The target was a CDP-alcohol phosphatidyltransferase from Collinsella, and the chain modelled here may be a single domain of it. The binder was a nanobody of 112 residues. Residue numbers run sequentially along each chain as shown.

Target sequence: MFQAGDVVETDFEGFLKLLRSKTRAFVSINDHEYYITHTDGYWRVQDCEALNDKGHFTDCSELVNTICEVVELPWIAGKSLHDSFSGATVYEAVAA

Starting nanobody sequence: EVQLVESGGGLVQAGGSLRLSCVASGITVSRSYLAWYRQPPGNERDWVATIFKTNLWYADSVKGRFTVSRDNAKNTLYLQMNSLEPEDTATYYCWDYFNNIWGQGTLVTVSS

The predicted pose of the binder on its target:
Amino acid sequence: MFQAGDVVETDFEGFLKLLRSKTRAFVSINDHEYYITHTDGYWRVQDCEALNDKGHFTDCSELVNTICEVVELPWIAGKSLHDSFSGATVYEAVAA
Amino acid sequence: EVQLVESGGGLVQAGGSLRLSCVASGITVSRSYLAWYRQPPGNERDWVATIFKTNLWYADSVKGRFTVSRDNAKNTLYLQMNSLEPEDTATYYCWDYFNNIWGQGTLVTVSS
């Protein structure tokens, strides 16, 4: 079970370790929040500020198989999460 | 374990108001994605409103009439329903997206 956790002060390598261990993380970039998650064998990024008609976060990335792929997709105005990481705030998902 | 318990449903006349409560345990409402859904008799469950962090979203059918909010000290989610119409008649559920947990529901009946 999950909820948004505390800010994690980490570099990019530590962020990759977080994704490997928790399979979920929230990232805020320019005051916009994203949800990075692994479901059914693939990784995706969702926009935490845009809901569809069913009340679910909208996908803002294509589905990929690996952490290395998901962090390199250019979904942030043509930049990847890796490229944007210096301005990002990371929140871990925690057990309730 | 995560539990959500709705209350505050009942019979109300059209044009009236009602406030629903959803008391949470096992999660902290201020860190959670919480939403209200409703199921009209004989129909599927429809999304109503969501609160996550500082963001609020509403289905078009309830905008301007319903307000979602929370009280962190009571770990409770609210749905304030104003200007109620007969088509608002439904069982109302609260939902935790991250854990996919539903409450048992509370019945709202709006009479003409």
């Amino acid at each position: 079970m999950f909820q948004a956790g505390d800010v994690v002060e980490t570099d990019f390598e530590g962020f990759l370790k977080l994704l490997r261990s928790k399979t979920r993380a929230f990232v805020s970039i320019n005051d916009h929040e994203y949800y990075i998650t692994h479901t059914d064998g693939y990784w995706r990024v969702q926009d935490c500020e845009a809901l569809n008609d069913k009340g679910h976060f909208t996908d803002c990335s294509e589905l990929v198989n690996t952490i290395c792929e998901v962090v390199e997709l250019p979904w942030i105005a043509g930049k990847s999460l890796h490229d944007s990481f210096s301005g990002a705030t990371v929140y871990e998902a925690v057990a309730a | 374990e995560v539990q959500l318990v709705e209350s505050g449903g009942g019979l109300v006349q059209a044009g009236g108001s009602l406030r629903l409560s959803c008391v949470a345990s096992g999660i902290t409402v201020s860190r959670s994605y919480l939403a209200w859904y409703r199921q009209p008799p004989g129909n599927e469950r429809d999304w109503v409103a969501t609160i996550f962090k500082t963001n609020l979203w509403y289905a078009d059918s309830v905008k301007g009439r319903f307000t979602v909010s929370r009280d962190n000290a009571k770990n409770t989610l609210y749905l304030q329903m104003n200007s109620l119409e007969p088509e608002d008649t439904a069982t109302y559920y609260c939902w935790d997206y991250f854990n996919n947990i539903w409450g048992q529901g509370t019945l709202v009946t709006v009479s003409s």

The site on the target combined a strand surface, with R24, F26, E33 and Y35, and surrounding loops that included Q3 to D6, C48 to F57, and A93 and V94. It offered greasy and aromatic surface at F26, Y35, L51 and F57, with acidic residues at D6, E33 and E49. In the starting model, the binder's CDR1 residue R31 paired with the target's D6, while Y33 lay against L51 and F57. From CDR2, F52 covered F26, C48 and F57, K53 formed a salt bridge with E33, and W57 rested on E49 and L51. From CDR3, W95, Y97 and F98 reached H56, F57, F26 and Y35. Every structure and every binding effect described here came from computation; none was measured in the laboratory.

The first variant carried two CDR2 mutations, K53H and N55I. K53 had held a salt bridge with the target's E33, and N55 had only grazed C48 and E49. The pair was predicted to destabilize the complex strongly, so neither mutation was kept. The model no longer placed the binder reliably, leaving no new contacts to interpret. Histidine is a weaker positive partner for an acid than lysine, but the pair could not show which mutation did the harm.

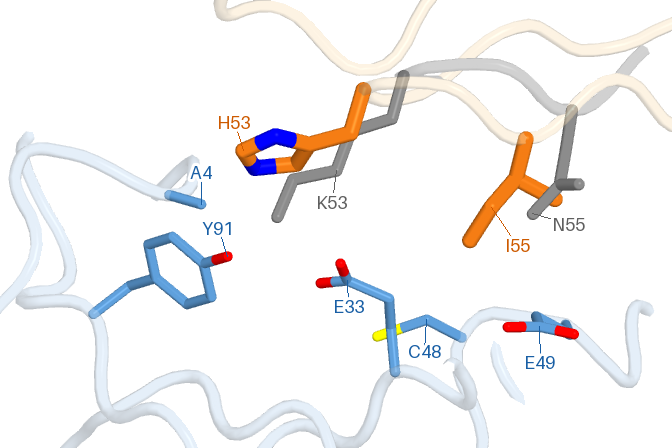
K53H and N55I are shown near the target's A4, E33, C48, E49 and Y91, with the old side chains gray, the new ones orange and the target's residues blue. In every panel, a dashed line is a polar contact in that particular model; the discussion ignores those that don't recur across predictions.

The next variant made N55I alone, again replacing an asparagine with slight contact to the target's C48 and E49. By the score it was far inferior, and the starting design remained the working design. The binding pose was again unreliable. N55I was therefore enough by itself to cause a large predicted loss, while K53H remained unresolved. Contacts this slight do not explain the size of the effect.

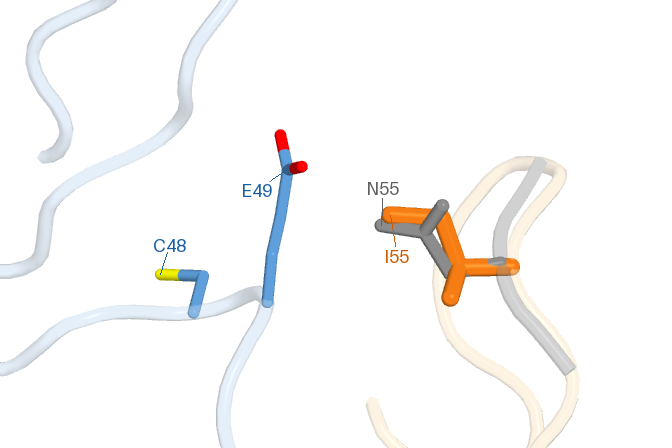
N55I is shown beside the target's C48 and E49.

In CDR3, F98V replaced a phenylalanine that had lain against the target's F2, F26, Y35 and F57. Predicted binding was improved, and V98 entered the working design. The valine touched F26, Y35 and A93, and its backbone hydrogen-bonded to R24. The neighboring Y97 gained contact with Y35, although V2, T28 and R31 each lost a contact at the edge of the interface. The smaller side chain probably fitted more easily between these target residues.

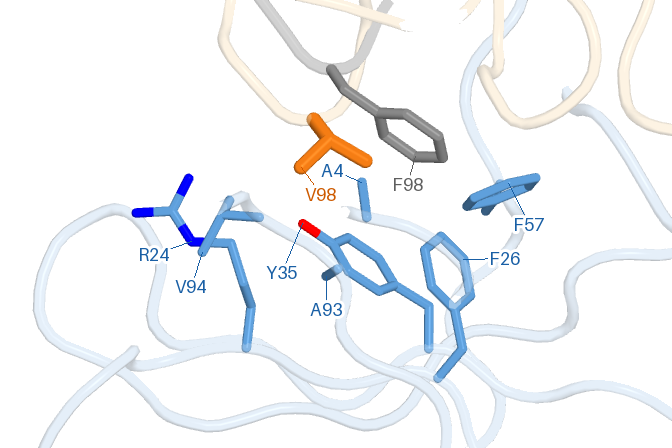
F98V is shown with the target's A4, R24, F26, Y35, F57, A93 and V94.

A double variant then joined T28I in CDR1 to F52Y in CDR2. T28 had no steady contact with the target, whereas F52 lay against F26, E33, C48 and F57. The modelled interface improved, and both mutations were carried forward. Y52 kept its contact with F26, E33 and F57 and added a hydrogen bond to E33, while I28 only brushed Q3. The tyrosine's hydroxyl, a polar partner for the acid, may have helped, but the two contributions were not separated.

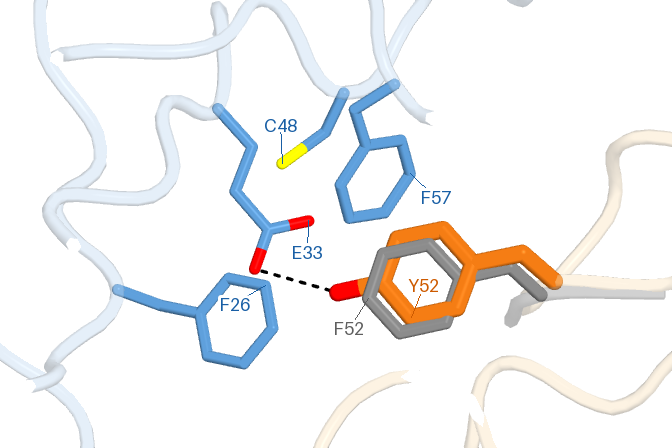
F52Y is shown against the target's F26, E33, C48 and F57.

Y97F/V98M changed two adjacent CDR3 residues. Y97 had touched the target's Y35, H56 and F57 and hydrogen-bonded to Q46; V98 had covered F26, Y35 and A93, with its backbone bonded to R24. This variant was computed to be strongly unfavorable and was dropped. No dependable pose remained. Methionine is longer than valine and may have been harder to fit at position 98, but the pair left the cause open.

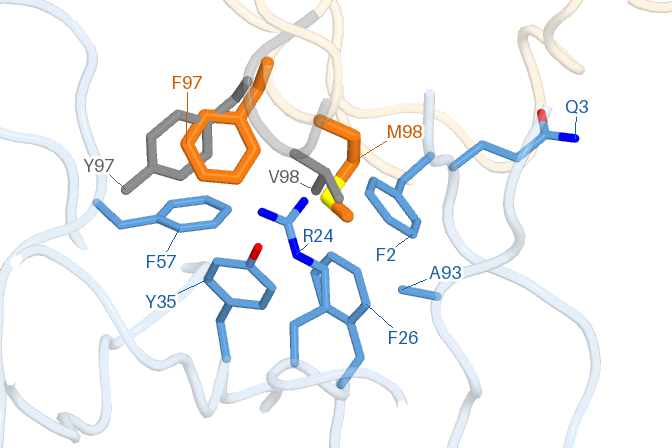
Y97F and V98M are shown with the target's F2, Q3, R24, F26, Y35, F57 and A93.

Y97W tested position 97 alone, where the tyrosine touched Y35, H56 and F57 of the target and bonded to Q46. It was predicted to destabilize the complex by a wide margin, and Y97 was retained. The model gave no trustworthy placement for the variant. Tryptophan's larger ring system may have been too bulky for this spot.

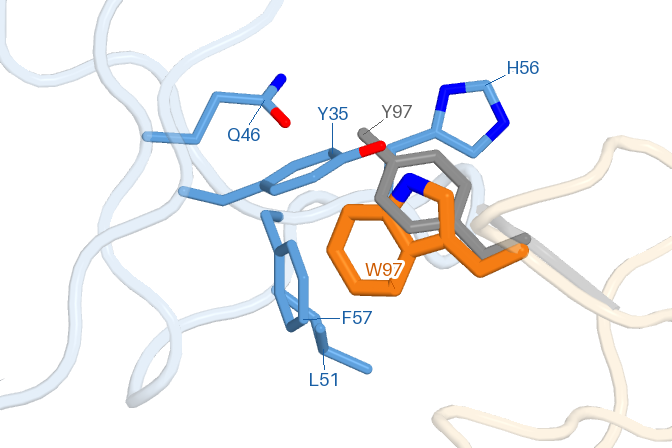
Y97W is laid onto the earlier design's pose, near the target's Y35, Q46, L51, H56 and F57.

Y52V removed the CDR2 tyrosine that lay against the target's F26, E33 and F57 and hydrogen-bonded to E33. Predicted binding was greatly reduced, and the working design kept Y52. V52 made only faint contact with E33, C48 and F57. The binder's Y33 moved over to F26, C48 and E33, giving up L51 and G55, and R31 lost its bond to the backbone of A4. Valine has neither the aromatic ring nor the hydroxyl of tyrosine, which plausibly accounts for the loss.

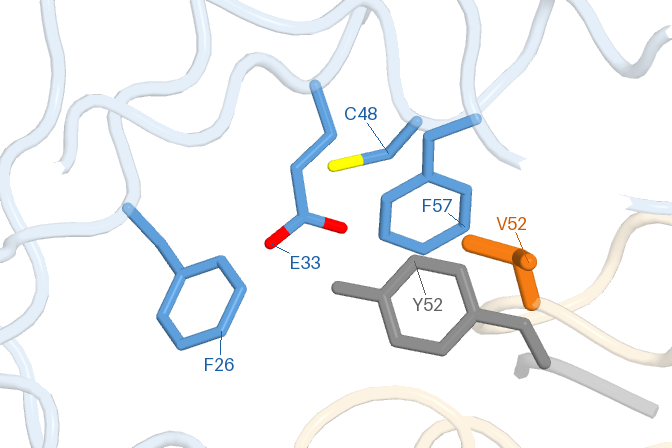
Y52V is shown facing the target's F26, E33, C48 and F57.

V98F put phenylalanine back at position 98, where valine had been touching the target's F26, Y35 and A93. The variant was inferior by the score, so V98 stayed. F98 reached Q3, F26, Y35 and F57 and kept the backbone bond to R24, so losing that bond cannot be the reason. R31 lost its bond to A4, however, and Y97 lost contact with Y35. The larger ring may have crowded its neighbors.

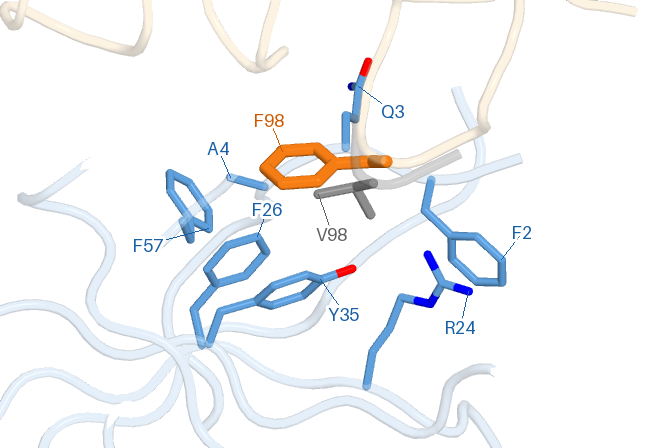
V98F is shown among the target's F2, Q3, A4, R24, F26, Y35 and F57.

Y33W enlarged a CDR1 tyrosine that lay against the target's L51 and F57, its side chain bonded to the backbone of G55. The modelled interface deteriorated, and the mutation was not adopted. W33 turned to F26, C48 and F57, leaving L51 and G55. R31 lost its bond to A4, and Y52 lost contact with F57. The bulkier side chain may have displaced contacts that the tyrosine had allowed.

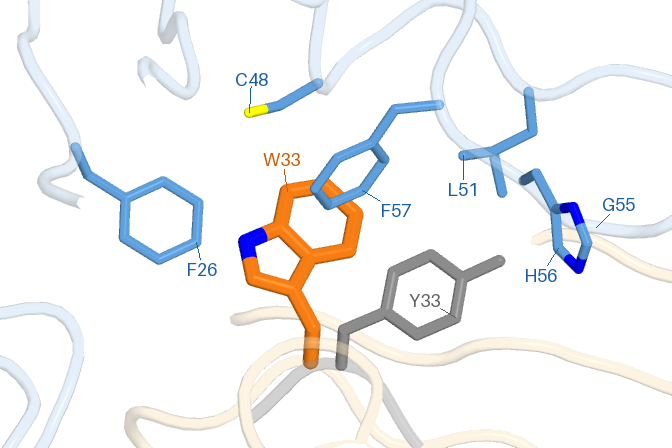
Y33W is shown with the target's F26, C48, L51, G55, H56 and F57.

R31Y replaced the CDR1 arginine whose side chain formed a salt bridge with the target's D6 and a hydrogen bond to the backbone of A4. Predicted binding was reduced, and R31 was kept. Y31 touched only G5. An uncharged tyrosine cannot replace arginine's charge pairing with D6, which is the likely reason.

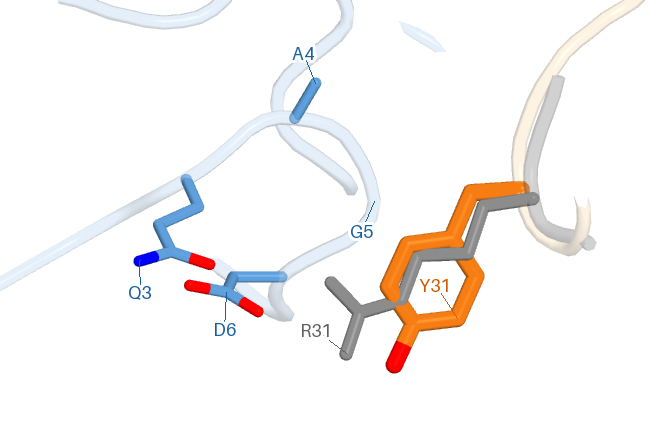
R31Y is shown beside the target's Q3, A4, G5 and D6.

Y97S cut the CDR3 tyrosine, with its contacts to Y35, H56, F57 and Q46 of the target, down to a small polar side chain. It was computed to be highly unfavorable and went no further. The pose could not be relied on. Serine is probably too small to cover the aromatic surface that the tyrosine had reached.

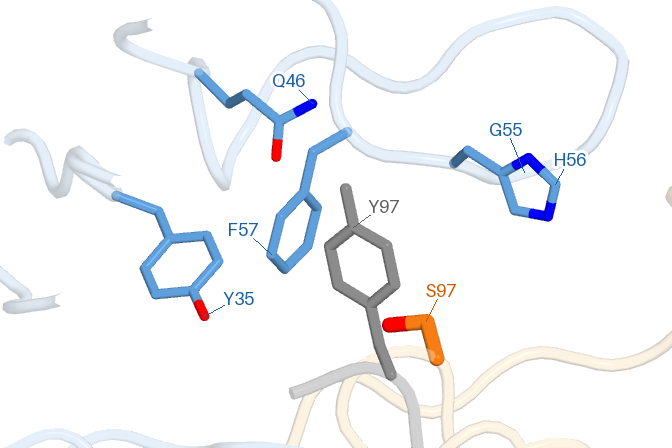
Y97S is shown near the target's Y35, Q46, G55, H56 and F57.

Y33W/V98L paired a CDR1 mutation with a CDR3 one. Y33 had contacted the target's L51, F57 and G55; V98 had contacted F26, Y35 and A93 and bonded to R24 through its backbone. The variant was far inferior by the score, and the working design was unchanged. The binder shifted on the target. W33 touched F2, C48 and F57, while L98 kept F26 and Y35 but lost A93 and the bond to R24. Y33W had already been unfavorable alone; leucine's extra bulk may have added to the problem, but V98L was not tested separately.

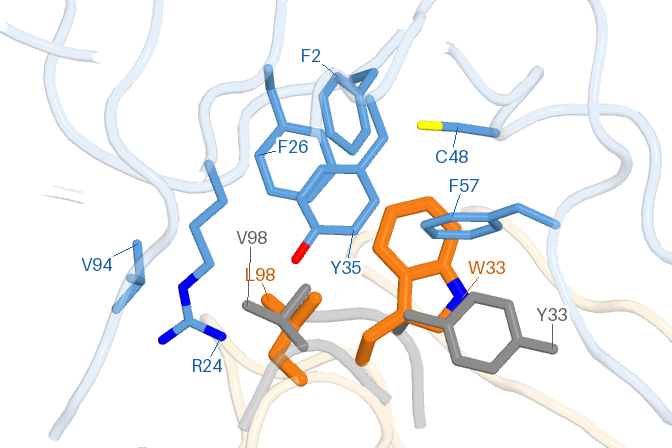
Y33W and V98L are shown with the target's F2, R24, F26, Y35, C48, F57 and V94.

Y52L/W57F altered two CDR2 aromatics. Y52 had covered the target's F26, E33 and F57 with a hydrogen bond to E33, and W57 had rested on E49 and L51. The pair was predicted to destabilize the complex severely, and both original residues were kept. No reliable pose emerged. Leucine cannot make tyrosine's side-chain hydrogen bond, which may have contributed, but the share due to W57F is unknown.

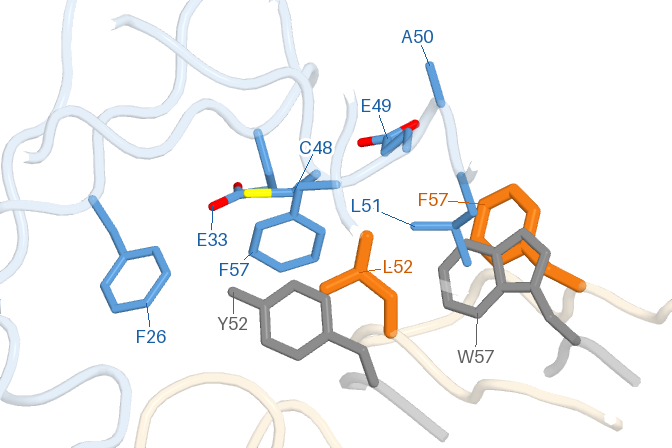
Y52L and W57F are shown near the target's F26, E33, C48, E49, A50, L51 and F57.

I28L exchanged one greasy CDR1 side chain for another of the same size, at a position that only skimmed the target's Q3. Predicted binding was essentially unchanged, and I28 was kept. L28 made the same slight contact, which probably explains why the exchange mattered so little.

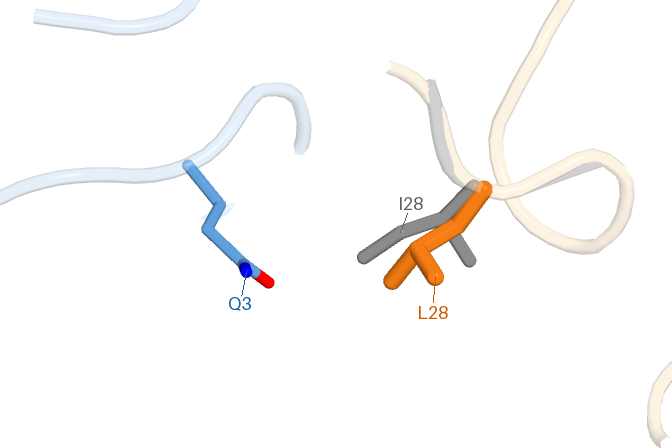
I28L is shown beside the target's Q3.

Y97M replaced the CDR3 tyrosine that touched the target's Y35, H56 and F57 and bonded to Q46. This mutation was predicted to stabilize the complex, and M97 joined the working design. The methionine kept Y35 and F57 but gave up H56 and the bond to Q46, while the binder's W47 gained contact with D53. A flexible, nonpolar side chain may suit the aromatic surface here, and the bond to Q46 was evidently not essential in the model.

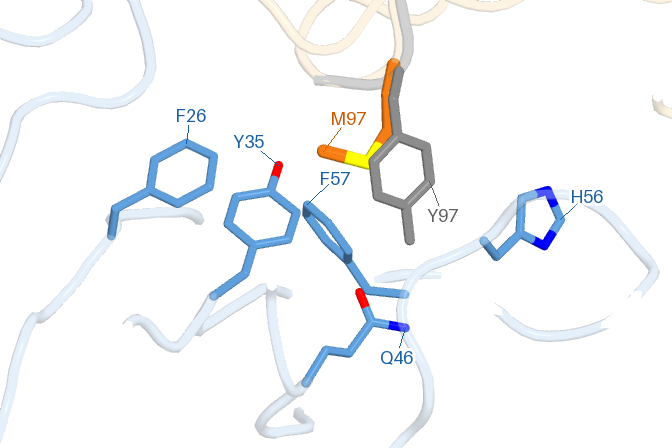
Y97M is shown with the target's F26, Y35, Q46, H56 and F57.

T50D introduced an acid at a CDR2 position where threonine had lain against the target's L51. Predicted binding fell sharply, and T50 was retained. The model did not settle on a credible pose. A negative charge facing a greasy leucine is a likely source of the penalty.

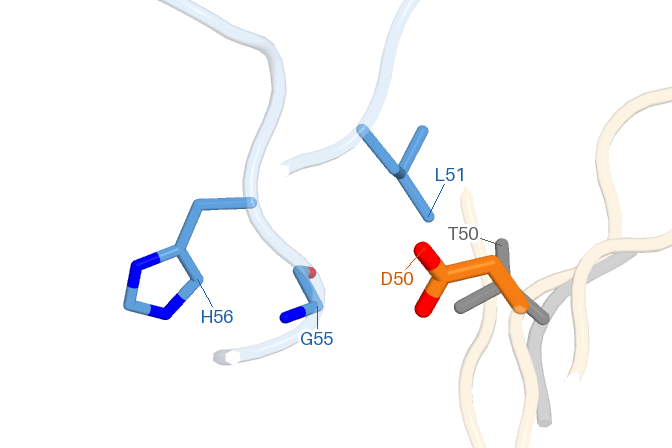
T50D is laid onto the earlier design's pose, near the target's L51, G55 and H56.

Y33F/Y52R changed CDR1 and CDR2 together. Y33 had touched the target's L51 and F57 and bonded to the backbone of G55; Y52 had covered F26, E33 and F57 and bonded to E33. The variant was computed to be strongly unfavorable, and neither mutation was accepted. F33 moved to F26, E33, C48 and F57, and R52 formed a salt bridge with E33. R31, Y37 and M97 each lost a contact. The new charge pair apparently did not make up for what was lost, though the two mutations were not separated.

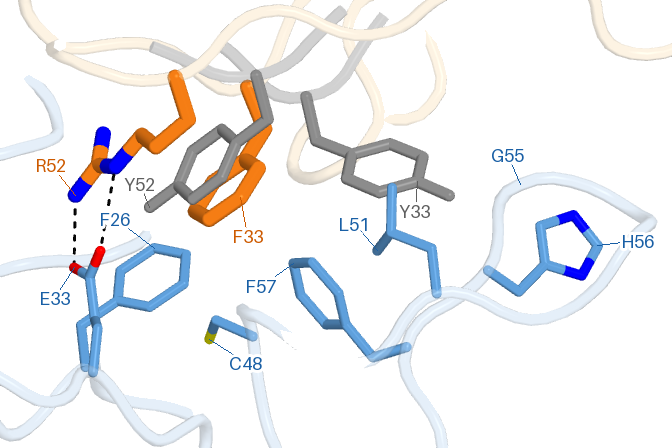
Y33F and Y52R are shown with the target's F26, E33, C48, L51, G55, H56 and F57.

The best design overall was therefore the working design that carried T28I, F52Y, Y97M and F98V. It was predicted to be far superior to the starting nanobody, with moderate confidence in its modelled interface.

Final nanobody sequence: EVQLVESGGGLVQAGGSLRLSCVASGIIVSRSYLAWYRQPPGNERDWVATIYKTNLWYADSVKGRFTVSRDNAKNTLYLQMNSLEPEDTATYYCWDMVNNIWGQGTLVTVSS

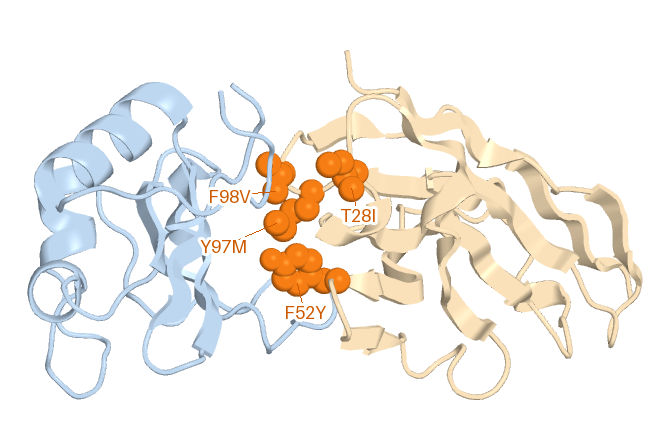
The whole final complex is shown with the target in pale blue, the binder in pale orange and the side chains that differ from the start as orange spheres.

The predictions favor a binder that covers the target's F26, Y35, L51 and F57 with well-sized side chains and meets its acids with suitable partners. At position 52, they favor tyrosine, which combines an aromatic surface with a hydrogen bond to E33. Valine was much worse there; leucine and arginine also appeared in poor variants, but only with other mutations. The gain from phenylalanine to tyrosine came alongside T28I, so its size is uncertain.

In CDR3, position 98 favors compact valine over phenylalanine, a preference seen in both directions. Methionine and leucine there were tested only in pairs. Position 97 favors methionine over tyrosine, while tryptophan and serine were far worse, which suggests a nonpolar side chain of intermediate bulk.

In CDR1, R31 is worth keeping for its charge pairing with D6, and Y33 is preferred to tryptophan. Position 28 accepts isoleucine or leucine about equally. In CDR2, an acid at position 50 and isoleucine at position 55 are best avoided, though the contacts do not explain the latter. K53 pairs with E33 and W57 covers E49 and L51, so both are sensible to keep, but neither was tested by a mutation on its own.